# Tuning a minibinder against yeast glutaredoxin-1

Glutaredoxin-1, here from budding yeasts of the order Saccharomycetales, is a small enzyme that uses glutathione to reduce disulfide bonds. The site in question spans helices and adjoining loops, with a mix of aromatic, small and charged side chains.

The target sequence: MVSQETIKHVKDLIAENEIFVASKTYCPYCHAALNTLFEKLKVPRSKVLVLQLNDMKEGADIQAALYEINGQRTVPNIYINGKHIGGNDDLQELRETGELEELLEPILAN

The starting design, a 93-residue minibinder: SLEIKKELLEVIEELLIVVPKKEPEFQEMAKELEKMKAKVKSIPLEELKKLVDIVMDMDMIYYEGVFKGKLSEEFKETYKKFEALFEKVMAAQ

Predicted complex (target, then binder):
Amino acid sequence: MVSQETIKHVKDLIAENEIFVASKTYCPYCHAALNTLFEKLKVPRSKVLVLQLNDMKEGADIQAALYEINGQRTVPNIYINGKHIGGNDDLQELRETGELEELLEPILAN
Amino acid sequence: SLEIKKELLEVIEELLIVVPKKEPEFQEMAKELEKMKAKVKSIPLEELKKLVDIVMDMDMIYYEGVFKGKLSEEFKETYKKFEALFEKVMAAQ
């Protein structure tokens, strides 16, 4: 069972960061999502908290906490302005409709 | 290198021993592990990156088990070994 402390910690990280991405270094879907944000849409790295869960002692607990919080078991697990976006497919779909650029506009304006 | 194939096969065998086969979802992981073992033996070294979809499927099952809190320390430690090795495979591609 994932602890309530871990759940609270993850919720705090999501709330404290304009963009939150739970990721794994070897996952090509994570690479695609991050490439879209950093390279295609030019989001500053300072605006994105990226947790490479496989490099973190607490990574398994964080991933489990995200599952409790939002029902998603997979990476990438993406939040923008505290809103759960989902995974790479969800991010790319928002980009295709133009909604991603709208969500990012306040972040990129600064 | 051929060394990374050997290491990968060894850790897959270790996982097959410790996977909690009493749970239905982990019976599916065992099937995926057997499939991966066969592919590692048969595909060229430079093709190992193609195993990533199998790994991501297993990852989903593994972390659901972490959420439920029923995994042995031996299984968790072995899975971490596998993850670290697979990271090396992907970095070499």

Every structure and binding outcome here is computed rather than measured.

The starting binder meets the target through two helices. Helix 3 reaches from target P28 and Y29, past K24, to A64 and Y67, while helix 4 gathers around target Y26. Each variant makes one mutation in the parent, meaning the best design so far, and is compared with it. Mutations always refer to the binder.

## 1. What does F86Q do in helix 4?

Result: The variant is predicted to bind more weakly. Binder F86 rests against target Y26, and with glutamine the complex cannot be modelled with confidence. A flexible, polar amide is probably a poor substitute for a nonpolar face against the tyrosine ring.

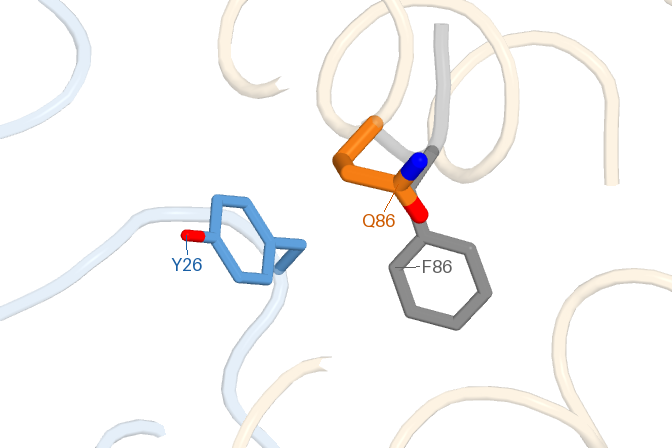
F86Q beside target Y26, with the old side chain in gray, the new one in orange and the target in blue. The close-ups each come from a single predicted structure, whose polar contacts are dashed; the discussion ignores those that don't recur across predictions.

## 2. How does E83Q fare in the same helix?

Result: Predicted binding weakens. Binder E83 forms a salt bridge with target K24 and both touches and hydrogen-bonds to target Y26. The variant has no reliable pose, but glutamine keeps roughly the same shape, which points to the missing charge as the cause.

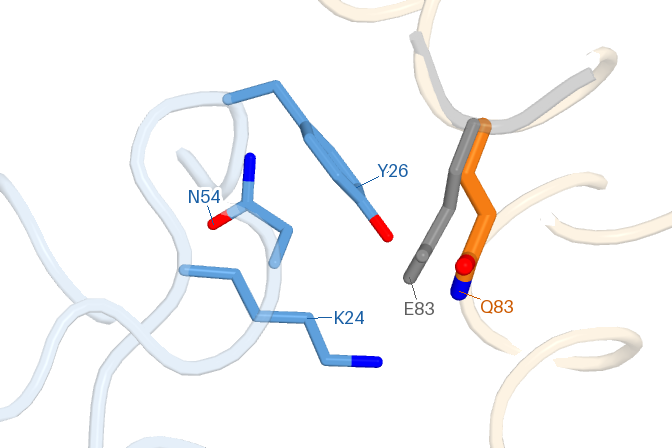
E83Q laid onto the parent's pose, with target K24, Y26 and N54.

## 3. What about E87V, one turn along?

Result: This design is expected to bind more weakly. Binder E87 hydrogen-bonds to target T25 and N54 and lies against Y26, although it sits near the like charge of target D55. Valine removes that repulsion but cannot make those hydrogen bonds, apparently a poor trade. Its own placement is uncertain.

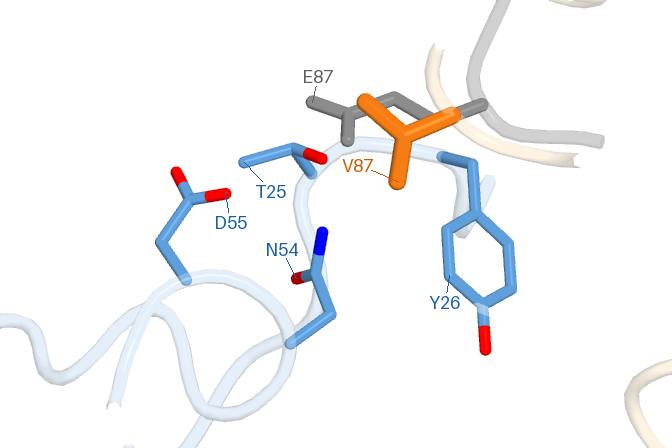
E87V among target T25, Y26, N54 and D55.

## 4. What happens with M56Y in helix 3?

Result: Weaker binding is predicted. Binder M56 fits against target Y26 and C27, while the tyrosine version finds no convincing arrangement. Methionine can bend to follow a surface, and a broad, rigid ring may not fit the same space.

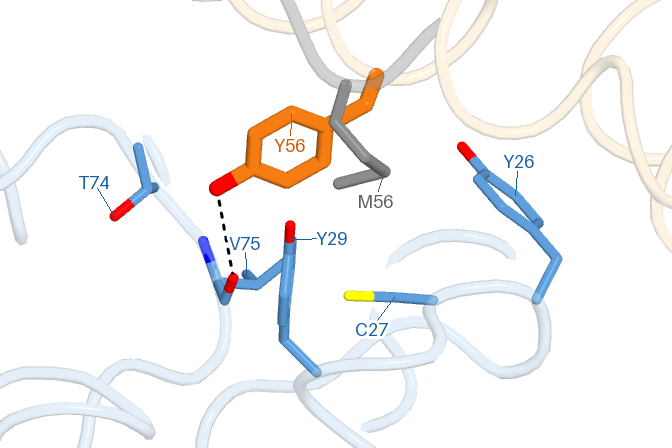
M56Y with target Y26, C27, Y29, T74 and V75.

## 5. How does E83Y compare with the parent?

Result: It is predicted to bind far more weakly. Tyrosine cannot reproduce the salt bridge from binder E83 to target K24, and its ring may crowd target Y26. Lost charge plus added bulk would explain a larger setback than with glutamine, though there is no dependable structure to check.

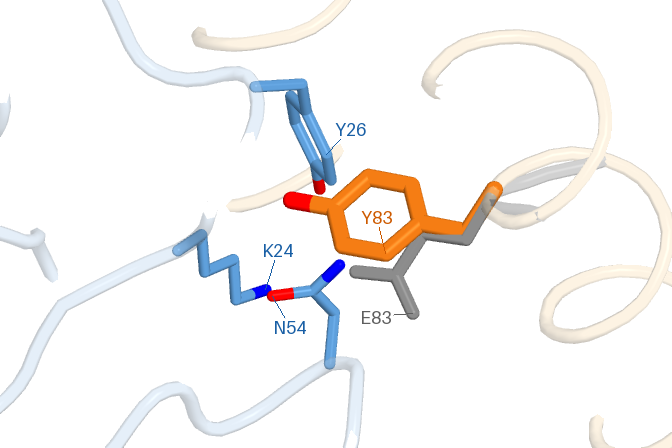
E83Y overlaid on the parent's pose, near target K24, Y26 and N54.

## 6. What does D59Y do in helix 3?

Result: The mutation weakens predicted binding. Binder D59 lies against target K24, forms a salt bridge with it and hydrogen-bonds to target Q63. The variant's binding geometry is unresolved, but the outcome suggests that the lysine favors an acidic partner on this helix too.

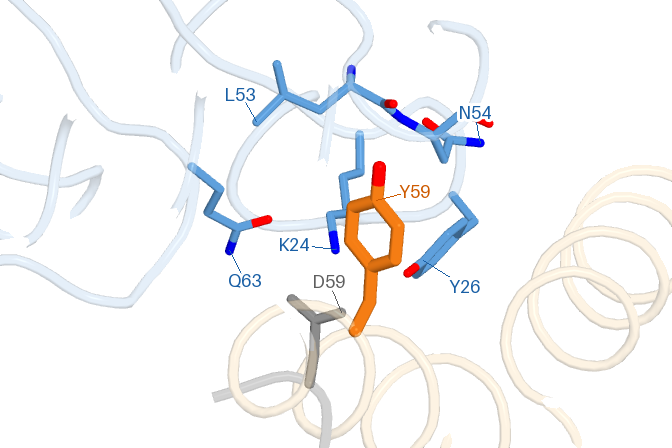
D59Y placed on the parent's pose, with target K24, Y26, N54 and Q63.

## 7. What is the effect of Y63E?

Result: The variant is computed to bind more weakly. Binder Y63, in helix 3, leans on target K24, A60 and Q63. Glutamate yields no trustworthy pose. It might have paired with the lysine, but another negative charge near binder D59 and E64 may cost more than it returns.

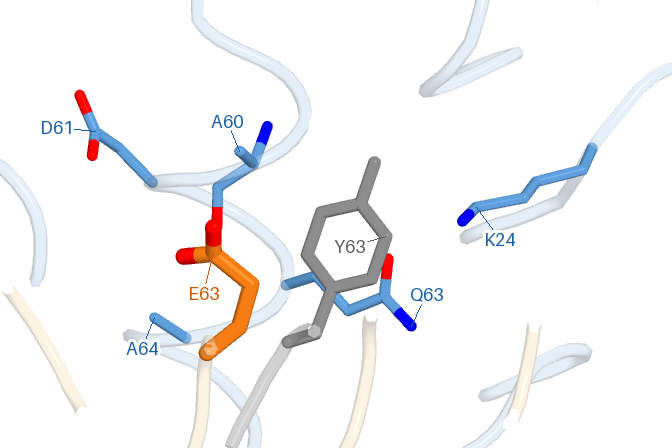
Y63E set onto the parent's pose, with target K24, A60, D61 and Q63.

## 8. Where does V52W lead?

Result: It leads to weaker predicted binding. Binder V52, in helix 3, makes a compact nonpolar contact with target P28. Tryptophan is also hydrophobic but may simply be too large here, and how this variant would dock is unclear.

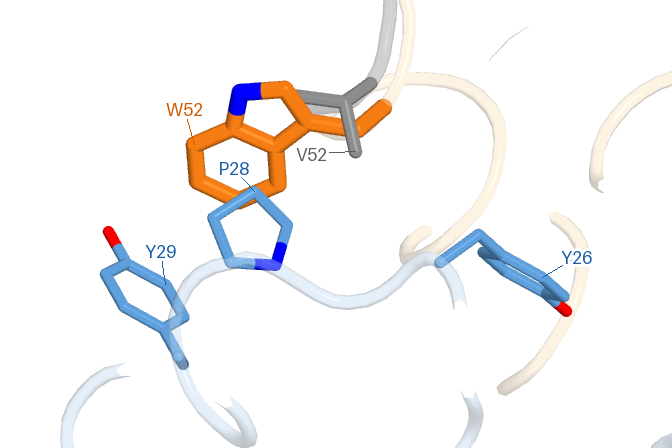
V52W next to target Y26, P28 and Y29.

## 9. What does G69N change in a loop?

Result: The design is predicted to bind more weakly. Binder G69 only grazes target M1, and the variant cannot be placed reliably, so contacts do not explain the outcome. The loop may need a backbone shape that glycine adopts more easily.

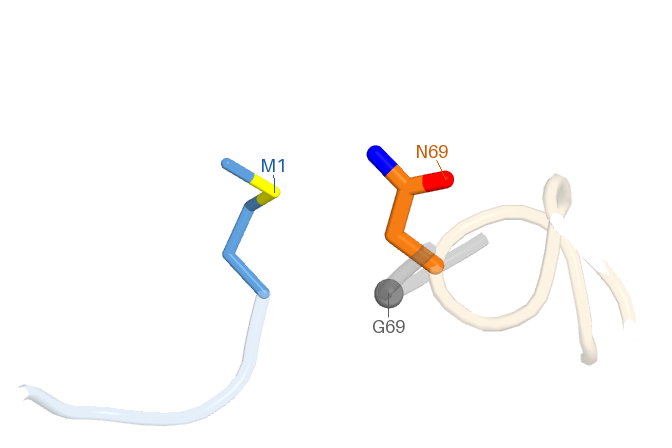
G69N laid onto the parent's pose beside target M1.

## 10. How does F67H fare in helix 3?

Result: Predicted binding is about the same, and the parent stays. Binder F67 touches target V2, A64, Y67 and E68. Histidine keeps the packing against target A64 and Y67, loses V2 and hydrogen-bonds to E68. The polar gain may roughly offset the lost nonpolar contact.

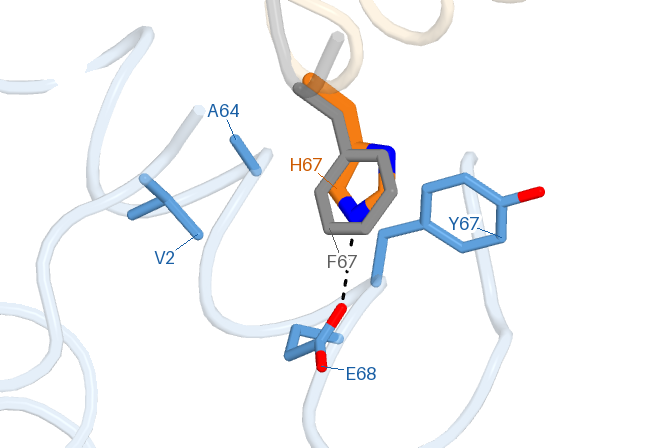
F67H with target V2, A64, Y67 and E68.

## 11. What comes of V55L?

Result: Binding is expected to be weaker. Binder V55, in helix 3, just brushes target Y26. Leucine could in principle reach farther, but no well-defined complex emerges, and such a faint original contact offers little explanation.

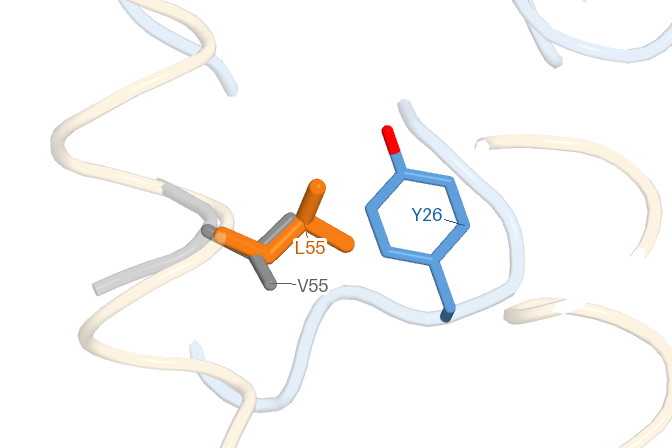
V55L beside target Y26.

## 12. What is the effect of F67A?

Result: The variant is predicted to bind far more tightly and becomes the parent. Where the phenylalanine touched target V2, A64, Y67 and E68, alanine sits against target A60.

Contacts shift elsewhere too. Binder D59 hydrogen-bonds to target Y26 instead of Q63, binder Y63 trades target Q63 for G59, and binder K80 gains a hydrogen bond to the backbone of target N54. Binder E64 stops packing against target R73. A ring at position 67, whether phenylalanine or histidine, may have kept the binder from settling into a better fit.

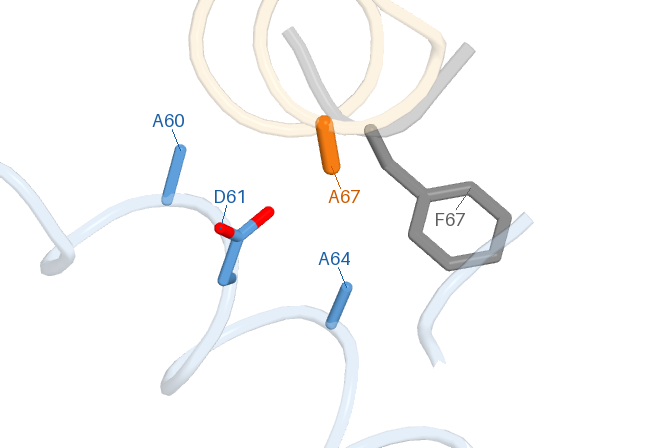
F67A with the old binder laid onto the new pose, near target A60, D61 and A64.

## 13. What does V66I do next door?

Result: Predicted binding is weaker than for the new parent. Both valine and isoleucine rest on target A60, but the contacts that binder D59, Y63 and K80 gained with F67A disappear. Binder D59 and Y63 return to target Q63, and Y63 adds a hydrogen bond to target K24. The extra carbon may nudge the helix back toward its earlier seating.

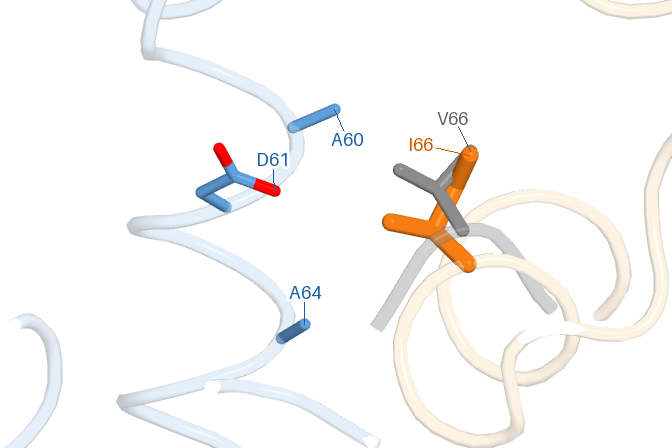
V66I with the old binder overlaid on the new pose, near target A60, D61 and A64.

## 14. How does D59Y behave alongside F67A?

Result: This time it is predicted to bind far more weakly. In this parent, binder D59 forms a salt bridge with target K24 and a hydrogen bond with target Y26. Tyrosine again leaves the pose uncertain. A setback in both backgrounds supports the idea that this spot needs a compact acid.

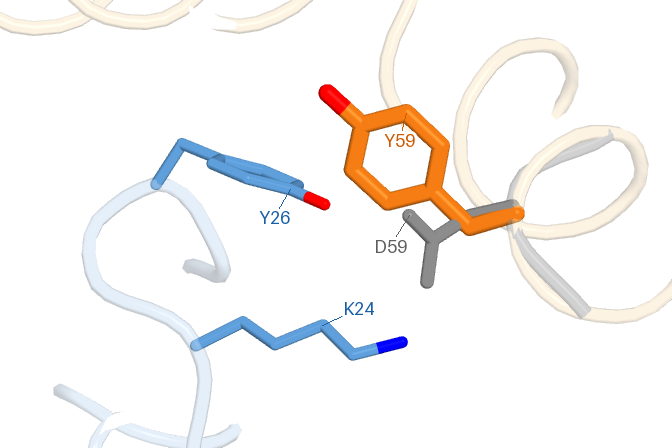
D59Y placed on the parent's pose, with target K24 and Y26.

## 15. What happens with Y63S?

Result: The design is predicted to bind more tightly, so Y63S is carried forward with F67A. The tyrosine lay against target K24, G59 and A60, whereas serine touches target Q63.

Binder D59 switches its hydrogen bond from target Y26 back to Q63. Binder V55 and M60 gain packing against target Y26 and T74 respectively, while binder M90 loses contact with target P28. A small, neutral side chain may let the helix nestle in. That would make glutamate's charge or length the likelier problem in Y63E, though the two variants had different parents.

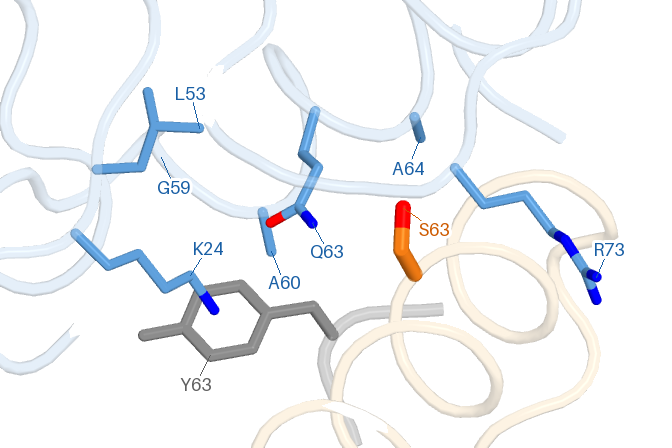
Y63S among target K24, G59, A60 and Q63.

## 16. How does F86L fare in helix 4?

Result: The prediction is for weaker binding. Leucine still touches target Y26, but packing is lost between binder M56 and target Y26, binder E64 and target R73, and binder A67 and target A64. New contacts from binder S63 to target Q63 and binder E87 to target T25 apparently do not compensate. Taken with F86Q, this suggests that the flat aromatic ring matters beyond being hydrophobic.

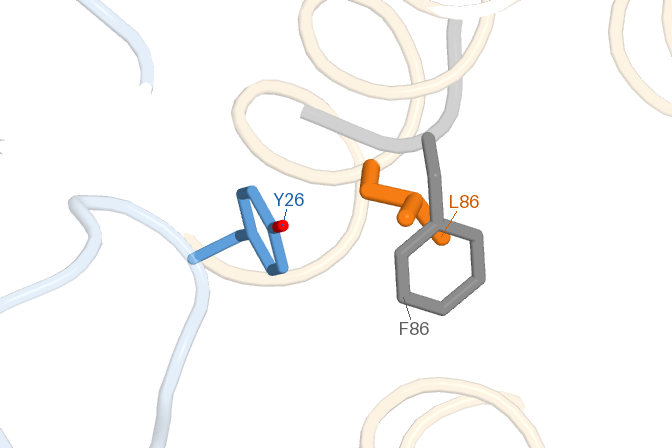
F86L against target Y26.

## 17. What does M60A do in helix 3?

Result: The variant is predicted to bind more tightly, and the mutation is kept. Methionine touched target R73 and T74, while alanine retains only R73. On helix 4, binder E83 gains packing against target K24, and binder E87 gains packing against target Y26 and a hydrogen bond to N54. Binder V55 and E64 lose their packing against target Y26 and R73 respectively. Less bulk on helix 3 may allow helix 4 to engage more closely.

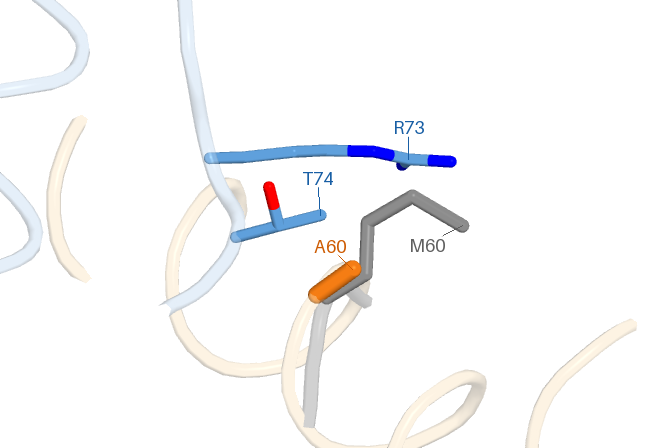
M60A beside target R73 and T74.

## The resulting design

The best design overall combines F67A, Y63S and M60A. It is predicted to bind far more tightly than the starting design, and its interface is modelled with confidence.

Its sequence: SLEIKKELLEVIEELLIVVPKKEPEFQEMAKELEKMKAKVKSIPLEELKKLVDIVMDMDAIYSEGVAKGKLSEEFKETYKKFEALFEKVMAAQ

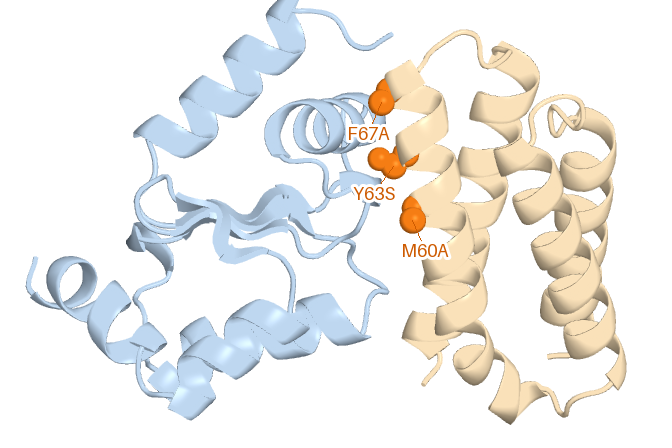
The final complex, with the target in pale blue, the binder in pale orange and the M60A, Y63S and F67A side chains as orange spheres.

## What this target wants from a binder

The predictions favor acids at binder positions 59 and 83, facing target K24, and a glutamate at 87 to hydrogen-bond with target T25 and N54. Around target Y26, they favor a flexible methionine at binder position 56 and an aromatic phenylalanine at 86. Binder M90 also touches that tyrosine, binder D53 hydrogen-bonds to target Y29, and binder E64 forms a salt bridge with target R73, but these positions were never varied.

Along the stretch of helix 3 facing target R73, Q63 and A64, the predictions favor small, uncharged side chains: alanine at 60, serine at 63 and alanine at 67. A large residue here can touch plenty of the target and still be the poorer choice.

They disfavor replacing the acids at binder positions 59, 83 and 87, adding one at 63, or swapping the loop glycine at 69 for asparagine. They also disfavor extra bulk at 52, 55, 56 and 66, where each larger side chain tried is predicted to bind more weakly.